# Designing a minibinder against an Algoriphagus GNAT family acetyltransferase

The target was an acetyltransferase (GNAT) family protein from Algoriphagus.

Target sequence: MIKLSEDLSIQKLTVADQPELIELMQEIYIPSYKHIWSDSGDWYLEQMYNPDAFQKDLENPKSHYYYVLYEGWKIGILKYNYPESPTLIDFPNSLHLHRIYISKEYQGKGVAAQLMKRVESIARERGLKYMWLEVMDTQLQAQRFYRKMGFEWIFTYHLDYKKLLPKYRGIQILRKSLT

Starting minibinder sequence: MSELERLKERLNAARYDYSEIYEVLMEFAAAGLVPQTVDLRDEDGEVVTRVEIRQFGDSVFMVKA

Structure prediction before any mutation:
Amino acid sequence: MIKLSEDLSIQKLTVADQPELIELMQEIYIPSYKHIWSDSGDWYLEQMYNPDAFQKDLENPKSHYYYVLYEGWKIGILKYNYPESPTLIDFPNSLHLHRIYISKEYQGKGVAAQLMKRVESIARERGLKYMWLEVMDTQLQAQRFYRKMGFEWIFTYHLDYKKLLPKYRGIQILRKSLT
Amino acid sequence: MSELERLKERLNAARYDYSEIYEVLMEFAAAGLVPQTVDLRDEDGEVVTRVEIRQFGDSVFMVKA
């Protein structure tokens, strides 16, 4: 367990966590994102969090994957990978902030900002040149938050998942220079 | 008006509608007009940003120039 502040900590995920993890994602992801999926997000959860996919993530030495705990309660997840570049454009020596999902009940408490500052500190300690992340083009509030954190738009691509409703298929890659 | 200029006008008219933007990007690719630099302009005609339309395999995407 790693403490970030008085109330906030992260705990490394293990293979045994998979059943509880998918249950948590039902509670925190689906209410916020079901509207972007034709099947209310069922395919997404199965595709990304099934036992085999989860085990591959944990076995990947580039992957760093955690529960986020607030006052001891599991309120979300944090995943970052390094070194990792987007496929379409090479970002040398970069950290991918891959997943940051926090329960809506705990939003507005500075949790996301604290997590991102921790991950940025790690990226700087490792001598990495960039952090980058993906955000939907329709998520204007998230885009403003990341811009305030120093991220800039680099490119937009089309995410062609059949269950993803067409108007939500635009994905922005935002990047922050660490130098 | 050339097809290139027509597509540039359509891209600018699409503004913040990604599904419309993506249709235009695919038409740039189908016309063999990629890679292509395009100025994105506001209502007053001022350049807001410059982008490059690129293709990699089956992916057509838009990059900050």

Every structure and effect on binding reported here came from computation rather than experiment.

## The binder's second and third strands

Under R54S, the first step, the binder's predicted affinity fell sharply. R54, on its second strand, had only grazed the target's I89, yet with serine the complex could not be placed reliably. So slight a contact did not explain the loss. The starting design remained the incumbent, the best design so far and the basis for the next mutation.

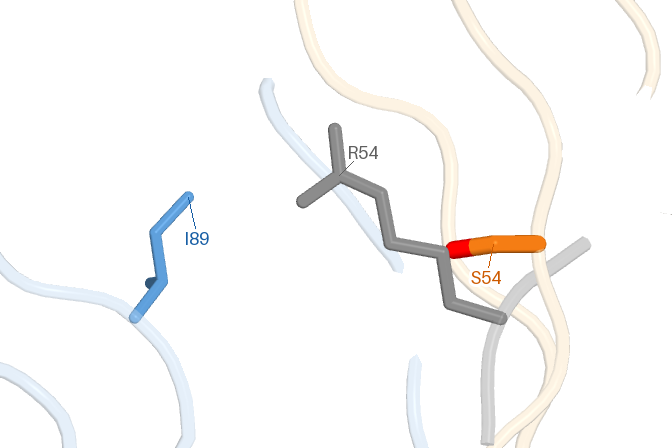
R54S near the target's I89, with the old side chain in gray, the new one in orange and target residues in blue. Here and below, any dashes link polar atoms that lie close in one sampled model; the description keeps to bonds found in a majority of the models.

After M62L, modelled binding was better than that of the incumbent. On the binder's third strand, M62 had rested against the target's W153 and formed a backbone hydrogen bond with T156. Leucine kept that bond but gave up the W153 contact. Elsewhere, the binder's S59 came to lie against the target's L88, while the binder's Y18 lost one hydrogen bond to H158, retaining the one to its backbone. Leucine, being less flexible than methionine, may have steadied the strand, although these mixed changes gave no clear cause. M62L was carried forward.

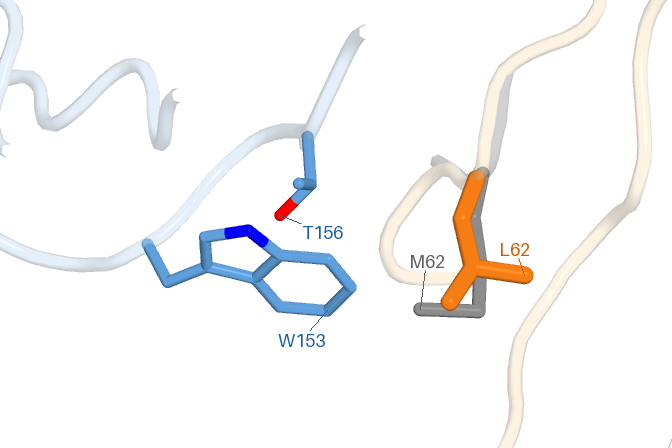
M62L beside the target's W153 and T156.

## The second helix and second strand

Y18L was predicted to be strongly detrimental relative to the incumbent. Y18, on the binder's second helix, had nestled among the target's D137, T156, H158, R169 and G170 and hydrogen-bonded to the H158 backbone. Leucine left the binding mode uncertain. It is shorter than tyrosine and has no polar group, so it probably could neither span this site nor satisfy its hydrogen-bonding partners.

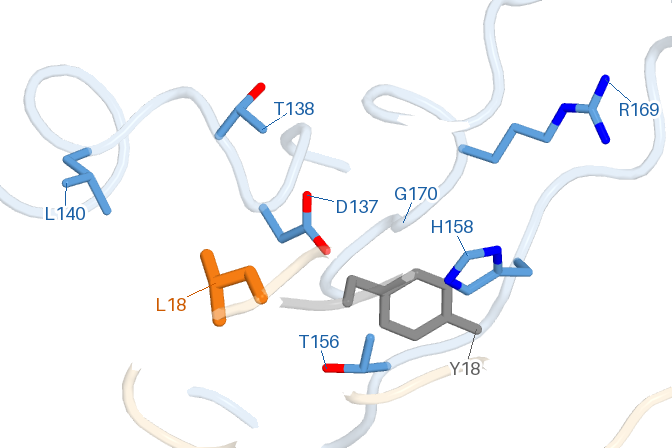
Y18L among target residues including D137, T156, H158, R169 and G170.

For R54T, the computed verdict was binding much weaker than the incumbent's. Arginine's light touch on the target's I89 gave way to an unreliable model. Threonine generally suits β-strands, so strand preference alone was unlikely to be what this position required.

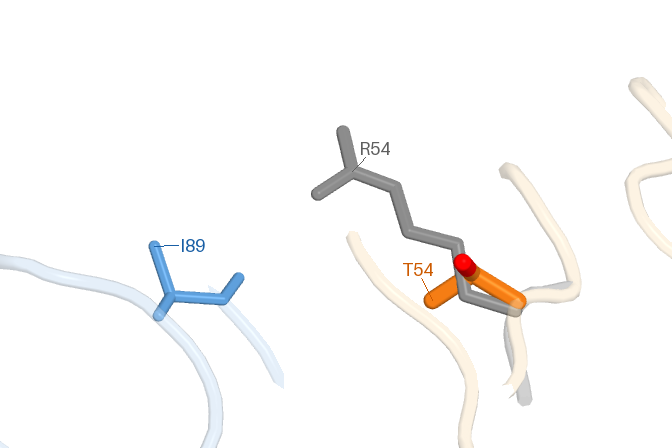
R54T near the target's I89, with the variant laid onto the earlier design's pose.

With Y18H, interaction with the target was expected to be heavily disfavoured. No dependable arrangement replaced the tyrosine's contacts around the target's H158. Histidine is aromatic and can form hydrogen bonds, but its smaller ring may have been unable to reach across the surface from T156 to R169.

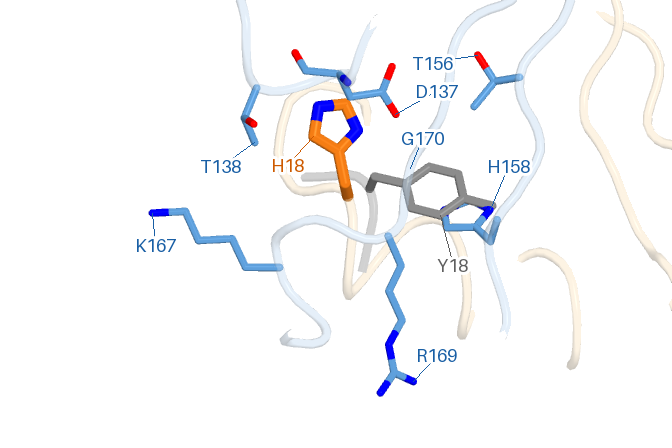
Y18H among target residues including D137, T156, H158, R169 and G170.

Under V51F, predicted affinity dropped steeply. V51, on the binder's second strand, had sat against the target's W153, and the phenylalanine variant could not be docked with any certainty. Although aromatic rings can stack favourably, the space beside this tryptophan may have had room only for a compact side chain.

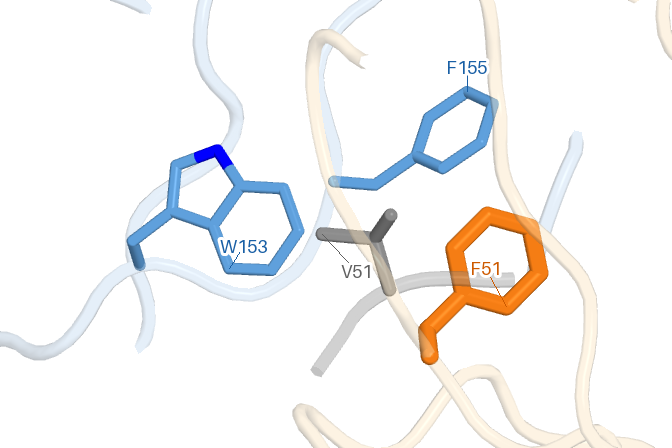
V51F beside the target's W153 and F155.

## The end of the third strand and the site around H158

Modelled binding after K64F was far worse than that of the incumbent. The binder's K64 had formed a salt bridge with the target's E152, lain along W153 and I154, and hydrogen-bonded to I154 backbone to backbone. With phenylalanine, the position of the binder became doubtful. Lysine offers a greasy stem and a charged tip, and an uncharged ring could not have preserved the pairing with E152.

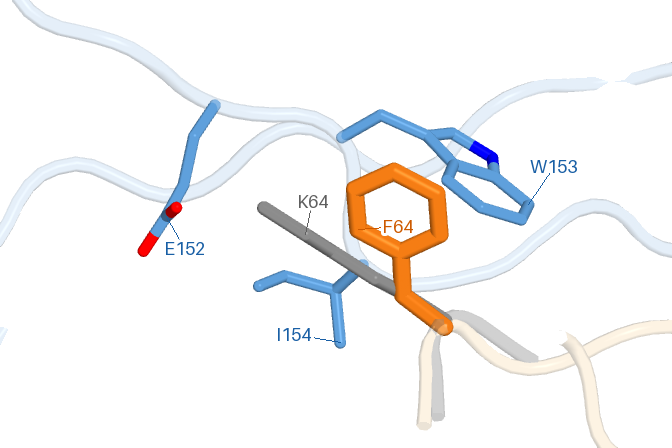
K64F beside the target's E152, W153 and I154, with the variant laid onto the earlier design's pose.

Y18V was likely, by computation, to be very damaging to binding. The broad contact between tyrosine and the target's D137, T156, H158, R169 and G170 had no credible counterpart in the variant. Valine is smaller even than leucine, cannot hydrogen-bond through its side chain and is poorly suited to helices, any of which could have contributed.

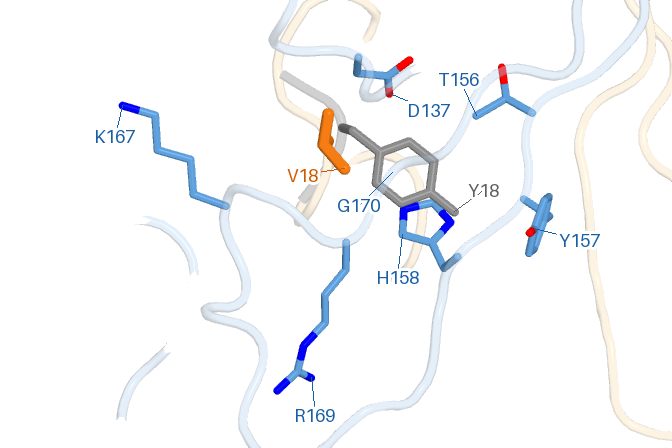
Y18V among target residues including D137, T156, H158, R169 and G170.

The prediction for K64Y was a severe weakening relative to the incumbent. As with phenylalanine, no trustworthy complex emerged. A hydroxyl can in principle hydrogen-bond to the target's E152, but it apparently could not substitute for lysine's salt bridge. The two results suggested a need for positive charge, a slender and flexible side chain, or both.

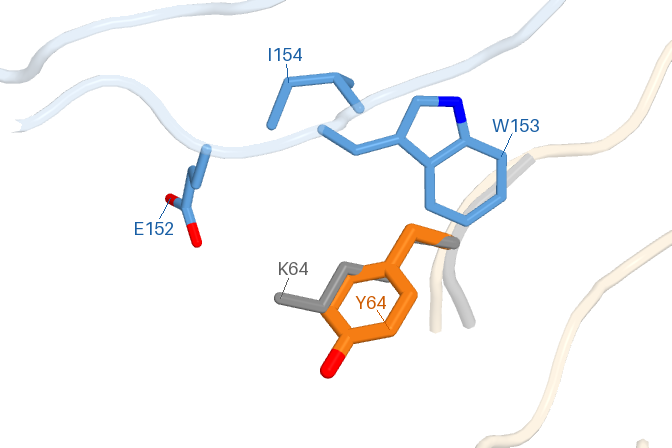
K64Y beside the target's E152, W153 and I154, with the variant laid onto the earlier design's pose.

With Y18W, interaction with the target was predicted to be favoured over that of the incumbent. Tryptophan kept tyrosine's contacts with the target's T156, H158, R169 and G170, lost D137 and gained Y157. The hydrogen bond to the H158 backbone was replaced by one to its side chain, and the neighbouring binder residue S19 gained a hydrogen bond to the backbone of the target's P166. The indole ring plausibly supplied what leucine, histidine and valine could not: a large flat surface combined with a hydrogen-bond donor. Y18W joined M62L in the incumbent.

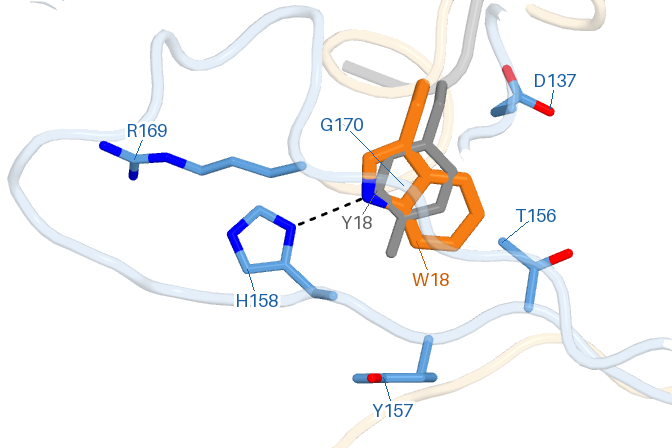
Y18W among the target's D137, T156, Y157, H158, R169 and G170.

## The flank of H158 and the backbone pairing at T156

Under Y22K, computed affinity declined markedly. Y22, one helical turn beyond the binder's W18, had leaned on the target's H158, whereas the lysine variant found no well-defined placement. A flexible, charged chain was probably a poor replacement for a flat ring against histidine.

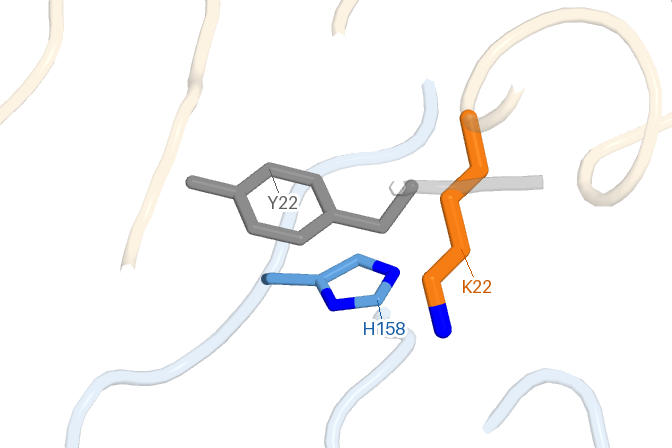
Y22K beside the target's H158.

After L62K, predicted binding was far poorer than the incumbent's. The binder's L62 had engaged the target only through its backbone hydrogen bond with T156. Lysine could in principle make the same bond, yet the modelled complex was unreliable, so the contacts did not account for the result. Since methionine and leucine had both been accommodated, the position may have needed a hydrophobic side chain, perhaps to support the strand itself.

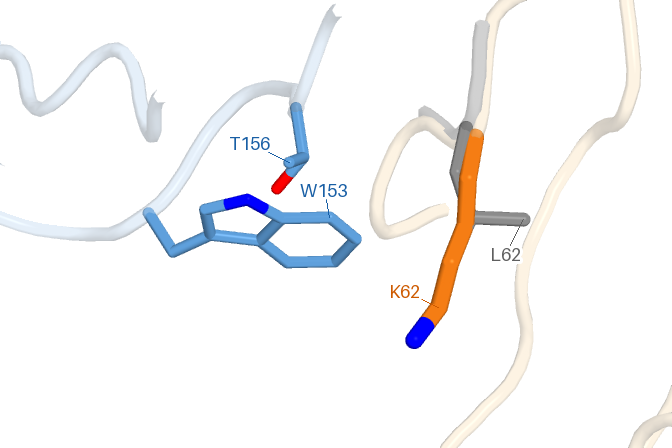
L62K beside the target's W153 and T156, with the variant laid onto the earlier design's pose.

Y22L was expected to be highly detrimental relative to the incumbent. Leucine still touched the target's H158, as tyrosine had, but the binder lost both the hydrogen bond from S19 to the P166 backbone and the contact between S59 and L88. Merely reaching H158 was therefore insufficient. Together with Y22K, this suggested that the tyrosine helped to seat the binder, with effects extending beyond its own contact.

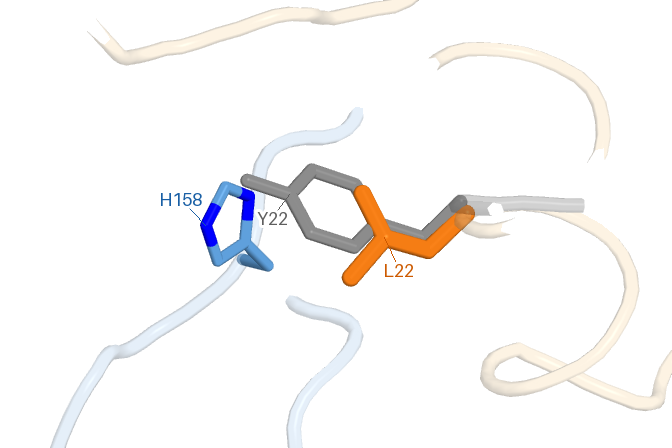
Y22L beside the target's H158.

## The L88–I89 loop and the helix facing H158

For R54Y, the computed call was a large loss of binding against the incumbent. The binder's arginine had only brushed the target's I89, and tyrosine yielded no firm model of the complex. A large side chain thus fared no better than the small serine and threonine, which argued against size alone as the requirement.

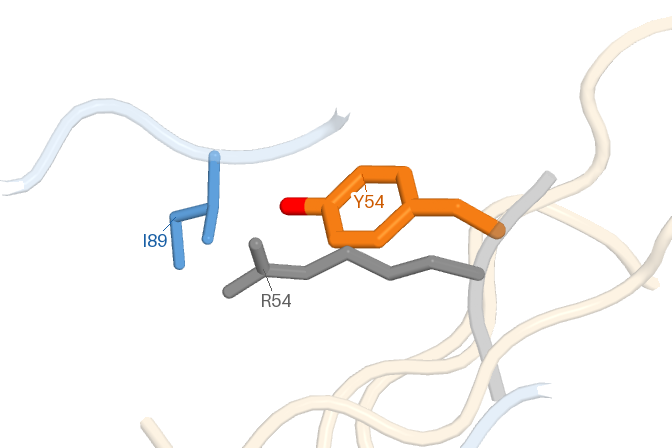
R54Y near the target's I89.

With W18P, the modelled interaction was strongly disfavoured. The binder's tryptophan had covered the target's T156, Y157, H158, R169 and G170 and hydrogen-bonded to H158; with proline, the fit could not be established. Proline has neither the broad ring nor the donor, and its constrained backbone may also have disturbed the helix.

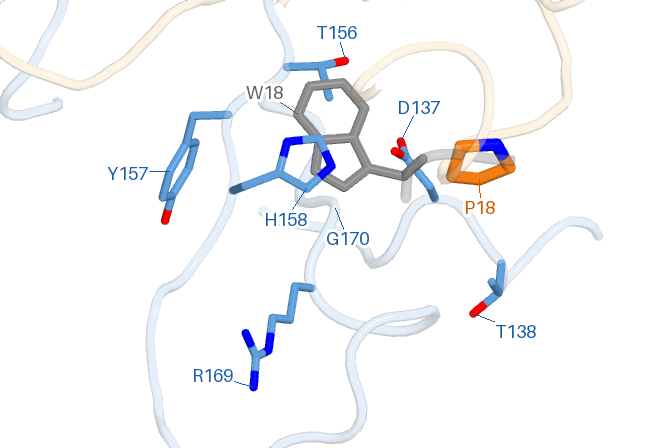
W18P among target residues including T156, Y157, H158, R169 and G170.

Under R54L, predicted affinity again fell a long way. A hydrophobic residue might seem a natural partner for the target's I89, but exchanging arginine's marginal contact for leucine left the docking unresolved. All four replacements at this position had removed a positive charge, so arginine may have served the binder's own fold or longer-range electrostatics. The interface contacts could not settle the matter.

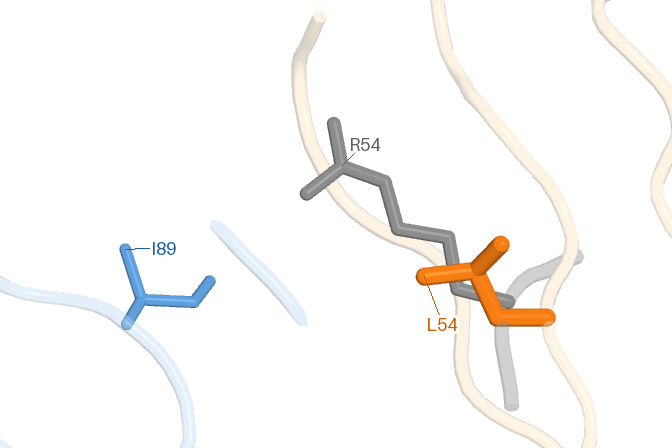
R54L near the target's I89.

Binding after F61W was computed to be much worse than that of the incumbent. F61, on the binder's third strand, had fitted against the target's L88, I89 and Y157, while tryptophan produced no convincing complex. This hydrophobic recess was probably too tight for the larger ring system. The enlargement that had suited position 18 did not transfer to this site.

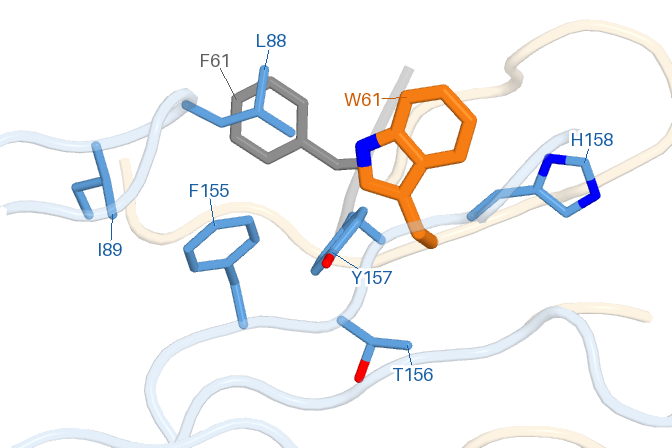
F61W among target residues including L88, I89 and Y157.

## The interface as a whole

The best design overall carried M62L and Y18W. Its predicted binding was far better than that of the starting design, and its interface was modelled with confidence.

Final minibinder sequence: MSELERLKERLNAARYDWSEIYEVLMEFAAAGLVPQTVDLRDEDGEVVTRVEIRQFGDSVFLVKA

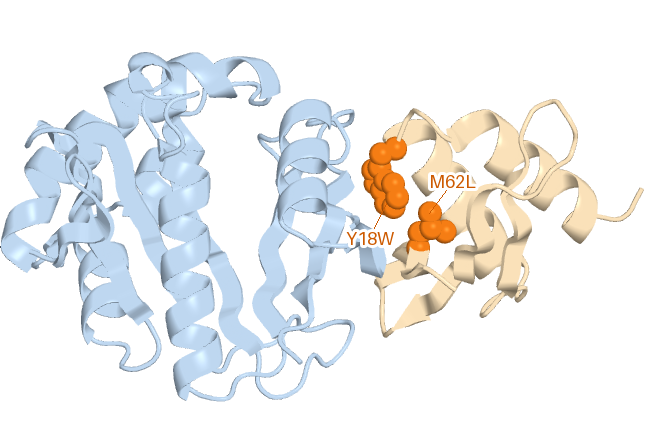
The whole final complex, with the target in pale blue, the binder in pale orange and the side chains that differ from the start as orange spheres.

The predictions favoured a binder that paired one strand with the target's E152–H158 strand, through backbone hydrogen bonds from binder positions 62 and 64 to T156 and I154. Position 62 did best with leucine and poorly with lysine. Position 64 favoured lysine, which reached the target's E152, over either aromatic residue tried. Around this pairing, the binder's V51 met W153 and its F61 met L88, I89 and Y157, and neither tolerated the enlargement tested. The binder's F56 and S59 against L88, and V63 against I89 and F155, extended the surface but were never varied.

On the helix, the predictions favoured a large aromatic hydrogen-bond donor at position 18, tryptophan above tyrosine, to cover the target's site around H158 and R169. They also favoured tyrosine at position 22, with the binder's S19 bonded to the P166 backbone. They counselled against smaller residues at 18, lysine or leucine at 22, and replacing the binder's R54, whose importance was not apparent from its faint contact with the target.